Nanobody substitutions against a Rhodospirillales ACT domain-containing protein

Target, possibly a single domain of the full protein: MTRPLPACATVYCFSILAEAEPGVMPRVLQLFAKRGLVPTRWHSDVTGQGGRELSIDVQVNGLDVAAGDYIARCLRQVFQVETVLTSQKHVGQQHQVQRQR

Starting nanobody (VHH): QVQLQESGGGLVQAGGSLRLSCAASGNIFSNKKMGWYRQAPGKERELVAGINSNGGAGYADSVKGRFTISRDNAKNTVYLQMNSLKPEDTAVYYCAVGRGGRLRSPADPSYWGQGTQVTVSS

The site comprises the target's helical R76 and Q77, the loop from V78 to V81 and the strand that follows, along with E19, E21 and R52. Initially, the nanobody's CDR1 and CDR2 face the stretch around F79, while CDR3 reaches toward the charged E19, E21 and R52. Numbering is sequential along each chain, and all substitutions are in the nanobody. The structures and effects described here are computed predictions, plausible but not verified by experiment.

Trial 1. N52W in CDR2 with R104N in CDR3 makes predicted affinity much lower than in the starting design. Binder N52 originally hydrogen-bonds to the backbone of target R76 and V78 and rests against F79, while binder R104 forms a salt bridge with E21. The variant cannot be placed reliably on the target. Tryptophan may be too bulky to replace the small amide, but the substitutions are not separated.

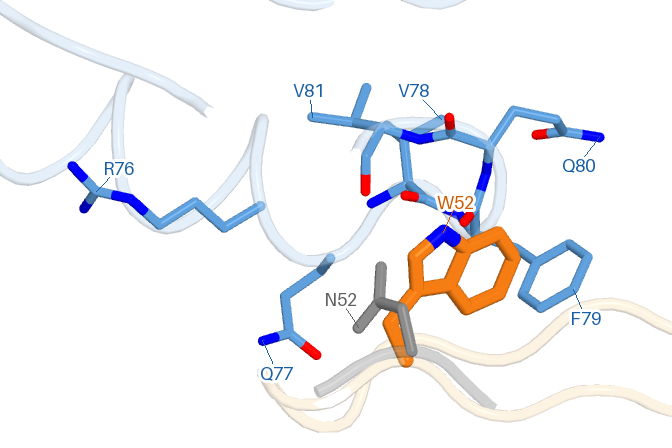
N52W near target R76, V78 and F79, overlaid on the earlier pose, with the old side chain gray, the new one orange and target residues blue. Dashes in these pictures mark polar contacts in a single prediction; the text counts only contacts that most of the models share.

Trial 2. With G50W in CDR2 and L103Y in CDR3, predicted affinity is far lower. Binder G50 only grazes target F79, and binder L103 lies against it. Enlarging both could crowd that ring, although the variant's position is too uncertain to show this.

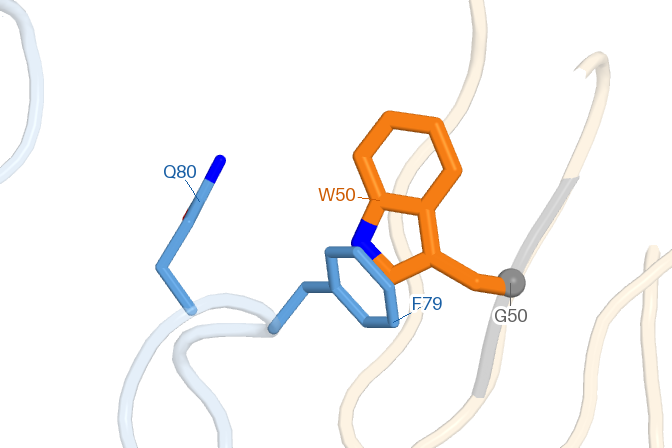
G50W beside target F79 and Q80, overlaid on the earlier pose.

Trial 3. G56N in CDR2 and G100P in CDR3 leave predicted affinity much lower. The first glycine skims target R76, Q77 and F79, and the second skims E82. No dependable binding arrangement emerges, possibly because the loops need backbone angles that glycine permits.

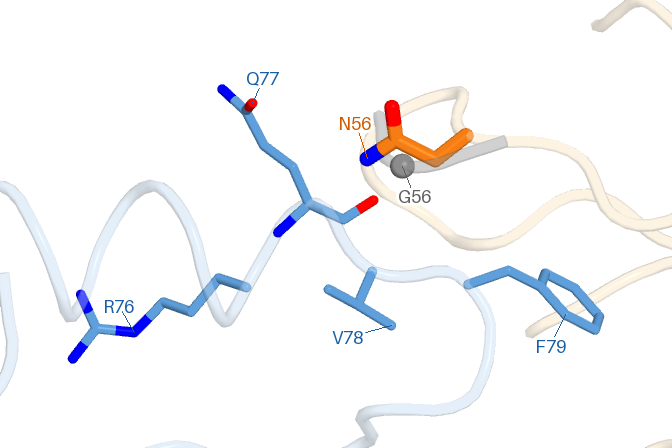
G56N with target R76, Q77, V78 and F79.

Trial 4. Predicted affinity is lower with I51F and G58S, both in CDR2. Position 51 stays at the fringe of target F79, while S58 makes fuller contact with it than the glycine does. These contacts do not explain the decline.

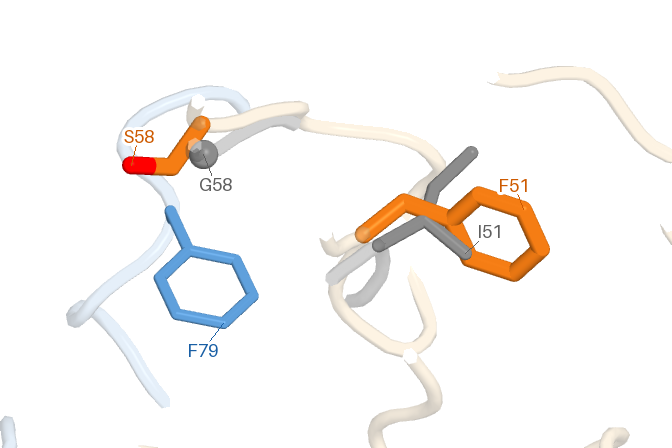
G58S and I51F near target F79.

Trial 5. N52D, alone in CDR2, gives much lower predicted affinity. The variant has no trustworthy placement, even though aspartate is about the size of asparagine. The likely reason is that a carboxylate cannot donate hydrogen bonds to the backbone carbonyls of target R76 and V78, and brings a negative charge close to them.

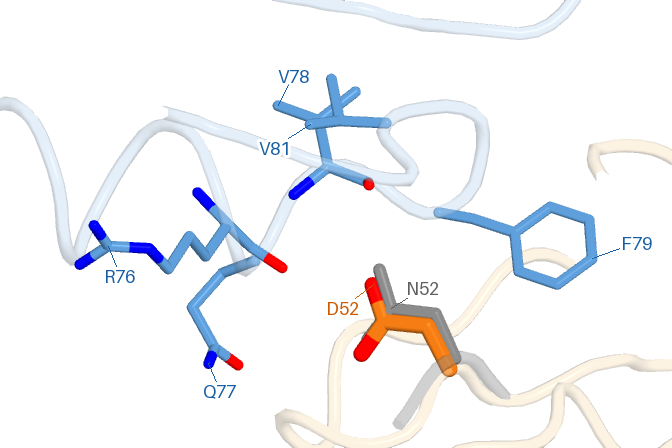
N52D near target R76, V78 and F79, overlaid on the earlier pose.

Trial 6. The CDR2 pair G50D and N54V sends predicted affinity far lower. Binder N54 normally leans on target R76 and hydrogen-bonds to Q77 through its own backbone. The new pose is unresolved, so a charge beside target F79 and a branched side chain at 54 both remain possible causes.

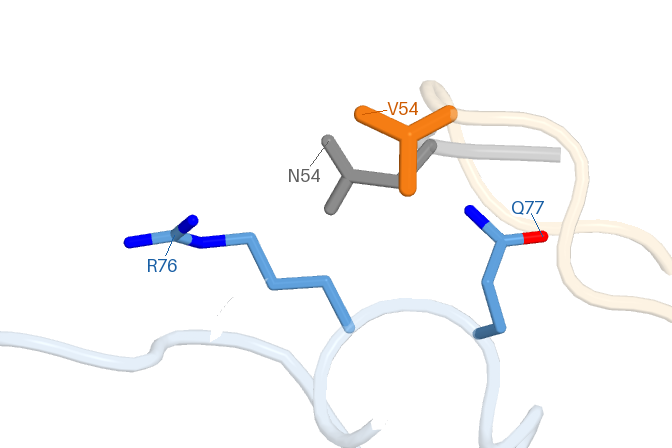
N54V by target R76 and Q77, overlaid on the earlier pose.

Trial 7. Combining K33H in CDR1 with N52E in CDR2 results in much lower predicted affinity. Binder K33 originally forms a salt bridge with target E19, hydrogen-bonds to the F79 backbone and lies along that residue. The variant finds no convincing pose. Glutamate plausibly shares aspartate's mismatch at 52, and histidine may add to the damage.

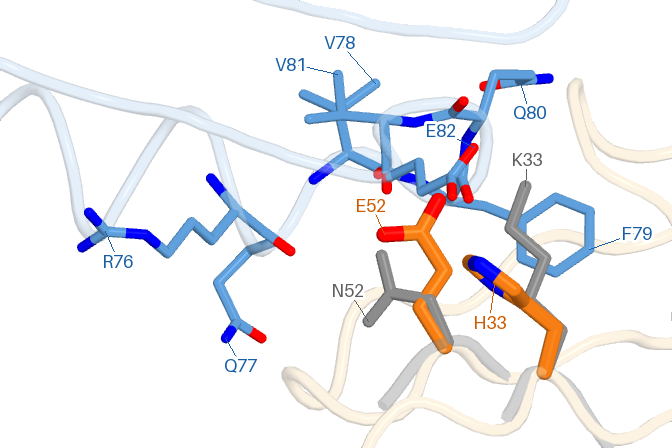
N52E and K33H along target R76 to E82, overlaid on the earlier pose.

Trial 8. For L103W and R104N in CDR3, predicted affinity is lower. W103 still meets target F79, while N104 trades the salt bridge with E21 for a hydrogen bond. Either could be responsible. Since R104N is compatible with a defined pose here, N52W looks the likelier source of the disruption in trial 1.

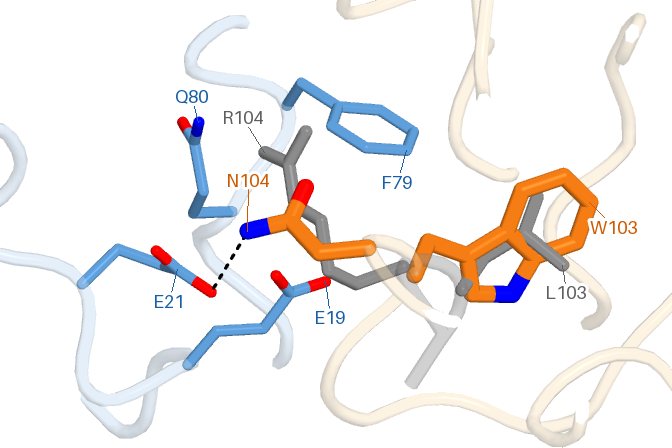
R104N and L103W with target E19, E21 and F79.

Trial 9. Predicted affinity is far lower after G56S in CDR2 and G101D in CDR3. Binder G101 lightly touches target E19 and E82, so an aspartate there might be repelled. Even serine might also strain the loop at 56, but the pose is too doubtful to check either idea.

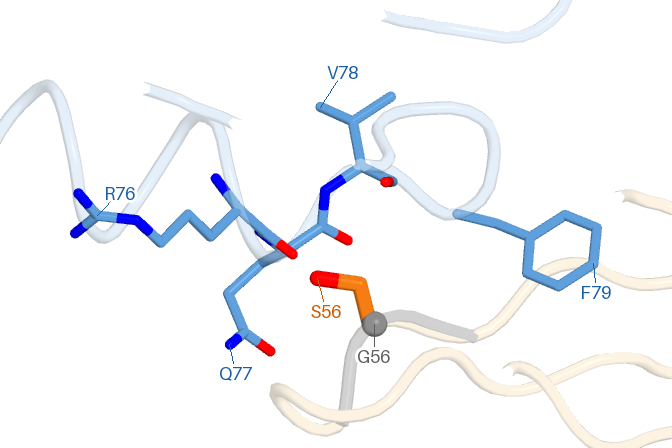
G56S near target R76, Q77 and F79, overlaid on the earlier pose.

Trial 10. The single CDR3 substitution L103H yields lower predicted affinity. Unlike leucine against target F79, histidine keeps no consistent contact. Binder R102 also loses contact with target R52, and the salt bridges from binder R104 to E21 and D108 to R52 disappear. The hydrophobic leucine appears to hold this part of the loop in place.

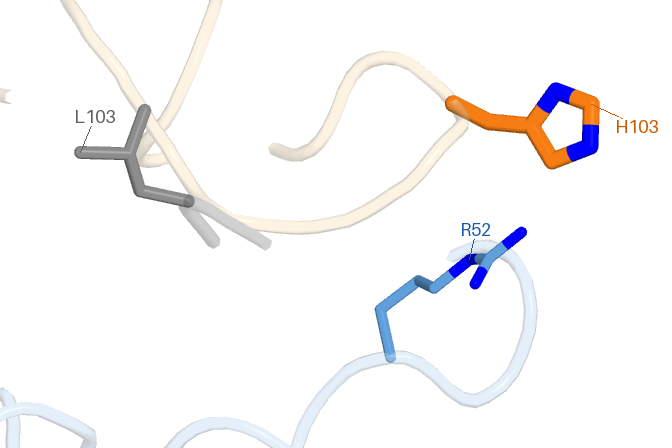
L103H and target R52, with the old binder overlaid on the new pose.

Trial 11. K33H on its own in CDR1 lowers predicted affinity. Histidine merely brushes target F79 and V81, without the E19 salt bridge or the backbone hydrogen bond. It probably lacks both the reach and the steady positive charge of lysine.

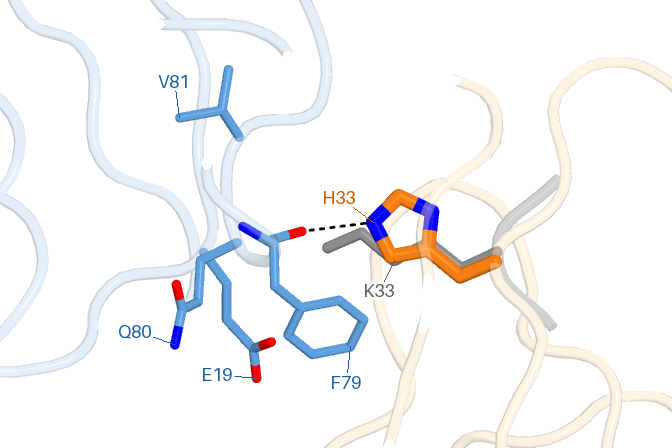
K33H among target E19, F79, Q80 and V81.

Trial 12. N52I and G58V, both in CDR2, give far lower predicted affinity. The variant does not settle into a reliable pose. Isoleucine's side chain cannot hydrogen-bond to the backbone of target R76 and V78, which fits the other results at 52, though valine beside F79 may contribute.

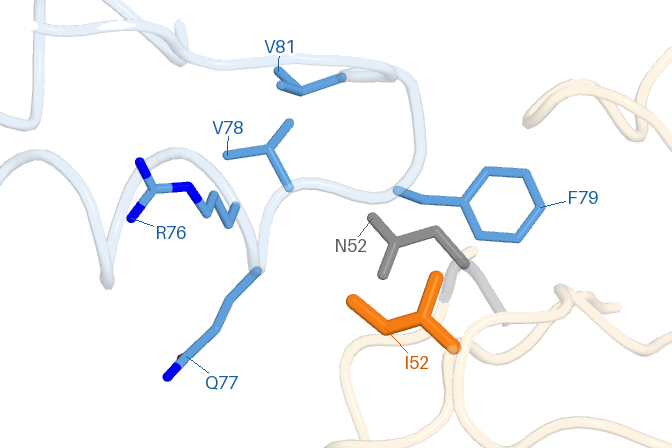
N52I with target R76, V78 and F79.

Trial 13. With N54H in CDR2, predicted affinity is higher. Histidine keeps the contact with target R76 and the backbone hydrogen bond to Q77, and binder K33 gains a hydrogen bond to the Q80 backbone. The flat ring may sit better against arginine and subtly reseat the nanobody. This becomes the best design so far and the base for further substitutions.

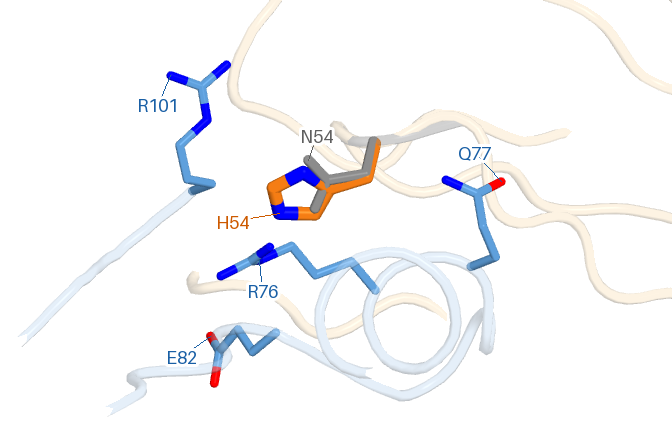
N54H with target R76, Q77 and E82.

Trial 14. K33T in CDR1 and R104D in CDR3 bring predicted affinity lower than the best design so far. T33 still touches target F79 but loses the E19 salt bridge and the backbone hydrogen bonds. D104 gives up E21 and pairs with target R52, which binder D108 releases. It also sits near the like-charged E19, so both substitutions have plausible costs.

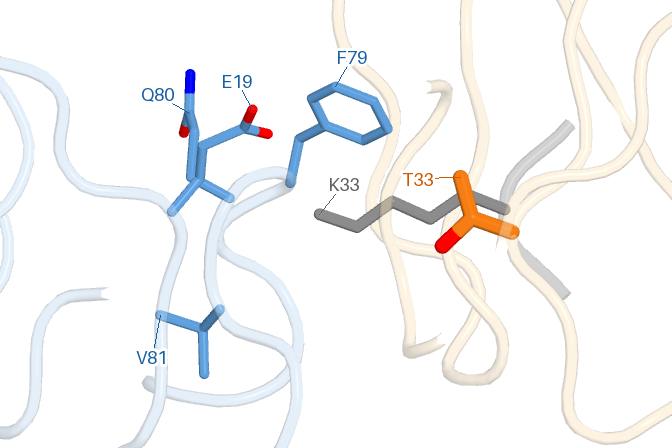
K33T among target E19, F79, Q80 and V81.

Trial 15. R102L and R104T in CDR3 make predicted affinity higher. Binder R102 has a salt bridge with target E53 but lies near the positive target R52, whereas leucine nestles against E19 and R52 without that repulsion. T104 replaces the E21 salt bridge with simple contact and hydrogen-bonds to E19 through side chain and backbone. The backbone of binder L103 now bonds to E19 too. This closer fit seems to outweigh the lost charge pairs, and both substitutions are carried forward.

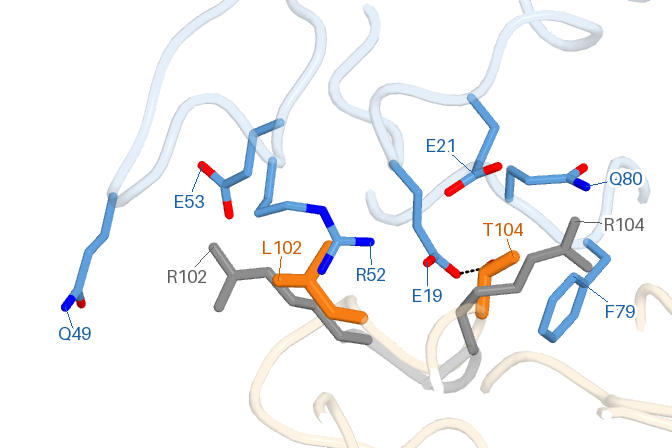
R102L and R104T with target E19, E21, R52 and E53.

Trial 16. Adding G50R in CDR2 and D108Y in CDR3 leaves predicted affinity much lower than the best design so far. R50 presses against target F79, but Y108 has no lasting contact in place of the salt bridge with target R52. Binder L102 leaves E19 and R52, and binder K33 loses its bond to Q80. Crowding at 50, the missing charge at 108, or both may unsettle the interface.

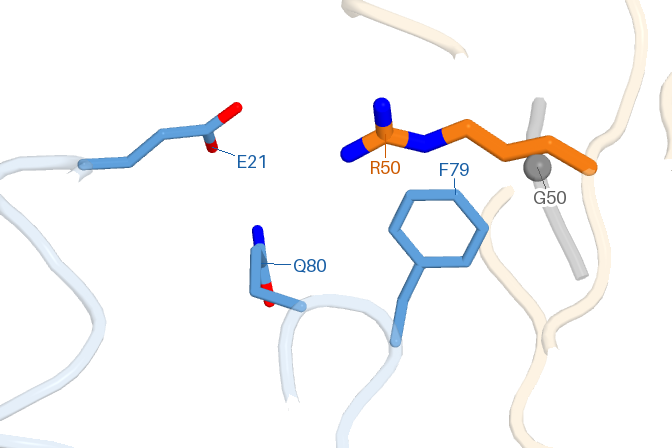
G50R near target E21, F79 and Q80.

Trial 17. Predicted affinity is higher with H54Y in CDR2 and S105Y in CDR3. Y54 stays against target R76, reaches T83 and hydrogen-bonds to the V84 backbone, replacing histidine's bonds to Q77 and E82. Where serine only skirts target R52, Y105 lies against both it and E21, and hydrogen-bonds to E21. Framework L47 gains contact with target F79, while binder N52 loses its F79 contacts and T104 leaves E21. Both tyrosines plausibly help by covering more surface, and they are kept together.

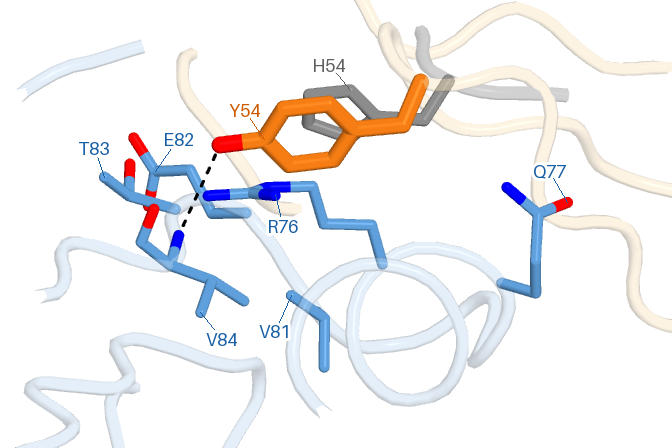
H54Y with target R76, Q77, E82, T83 and V84.

Trial 18. A57G in CDR2 with G101R in CDR3 gives much lower predicted affinity than the best design so far. Position 57 remains marginal to target Q77 and F79. R101 touches target A18 and forms salt bridges with E53 and E82, and binder N52 regains contact with F79. However, binder K33 and L103 lose their bonds to E19, suggesting that the new charge pairs displace more valuable interactions. Added flexibility at 57 could also matter.

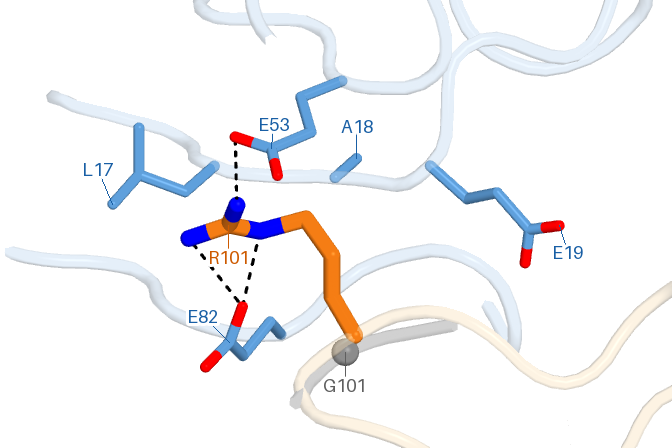
G101R with target A18, E19, E53 and E82.

The overall best is the design from trial 17, with N54Y, R102L, R104T and S105Y relative to the start. Its predicted affinity is much higher than the starting design's, and its interface is modelled with confidence.

Final nanobody: QVQLQESGGGLVQAGGSLRLSCAASGNIFSNKKMGWYRQAPGKERELVAGINSYGGAGYADSVKGRFTISRDNAKNTVYLQMNSLKPEDTAVYYCAVGRGGLLTYPADPSYWGQGTQVTVSS

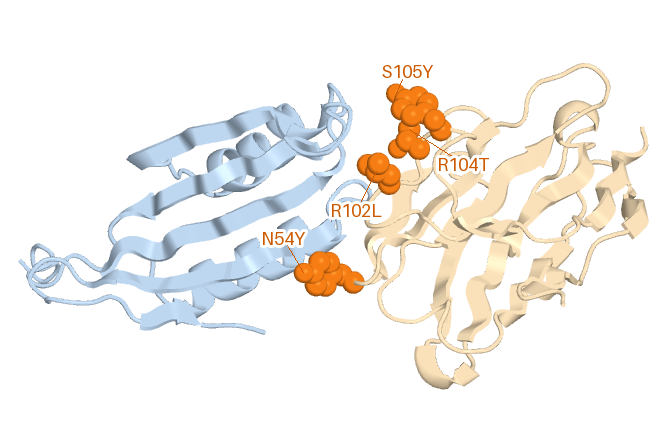
The final complex, with the target pale blue, the nanobody pale orange and side chains that differ from the start as orange spheres.

The predictions favor a binder that surrounds target F79 and hydrogen-bonds to the nearby backbone. Binder position 52 suits a small neutral amide, bonding to R76, V78 and V81. Position 33 suits a long, positive lysine that links E19 to the F79 and Q80 backbone, and leucines at 103 and 47 supply hydrophobic contact with F79. At 54, an aromatic ring is favored against R76, with tyrosine extending to T83 and V84.

On the charged side of the site, the favored CDR3 combines leucine at 102, threonine at 104 bonding to E19, tyrosine at 105 spanning E21 and target R52, and aspartate at 108 paired with that arginine. These preferences come from paired substitutions, so their individual shares are uncertain.

The predictions argue against an acid at 52, histidine at 33 or 103, and new salt bridges that cost the bonds to E19. They also favor leaving the glycines at 50, 56, 58, 100 and 101 alone, although each was only replaced alongside another substitution.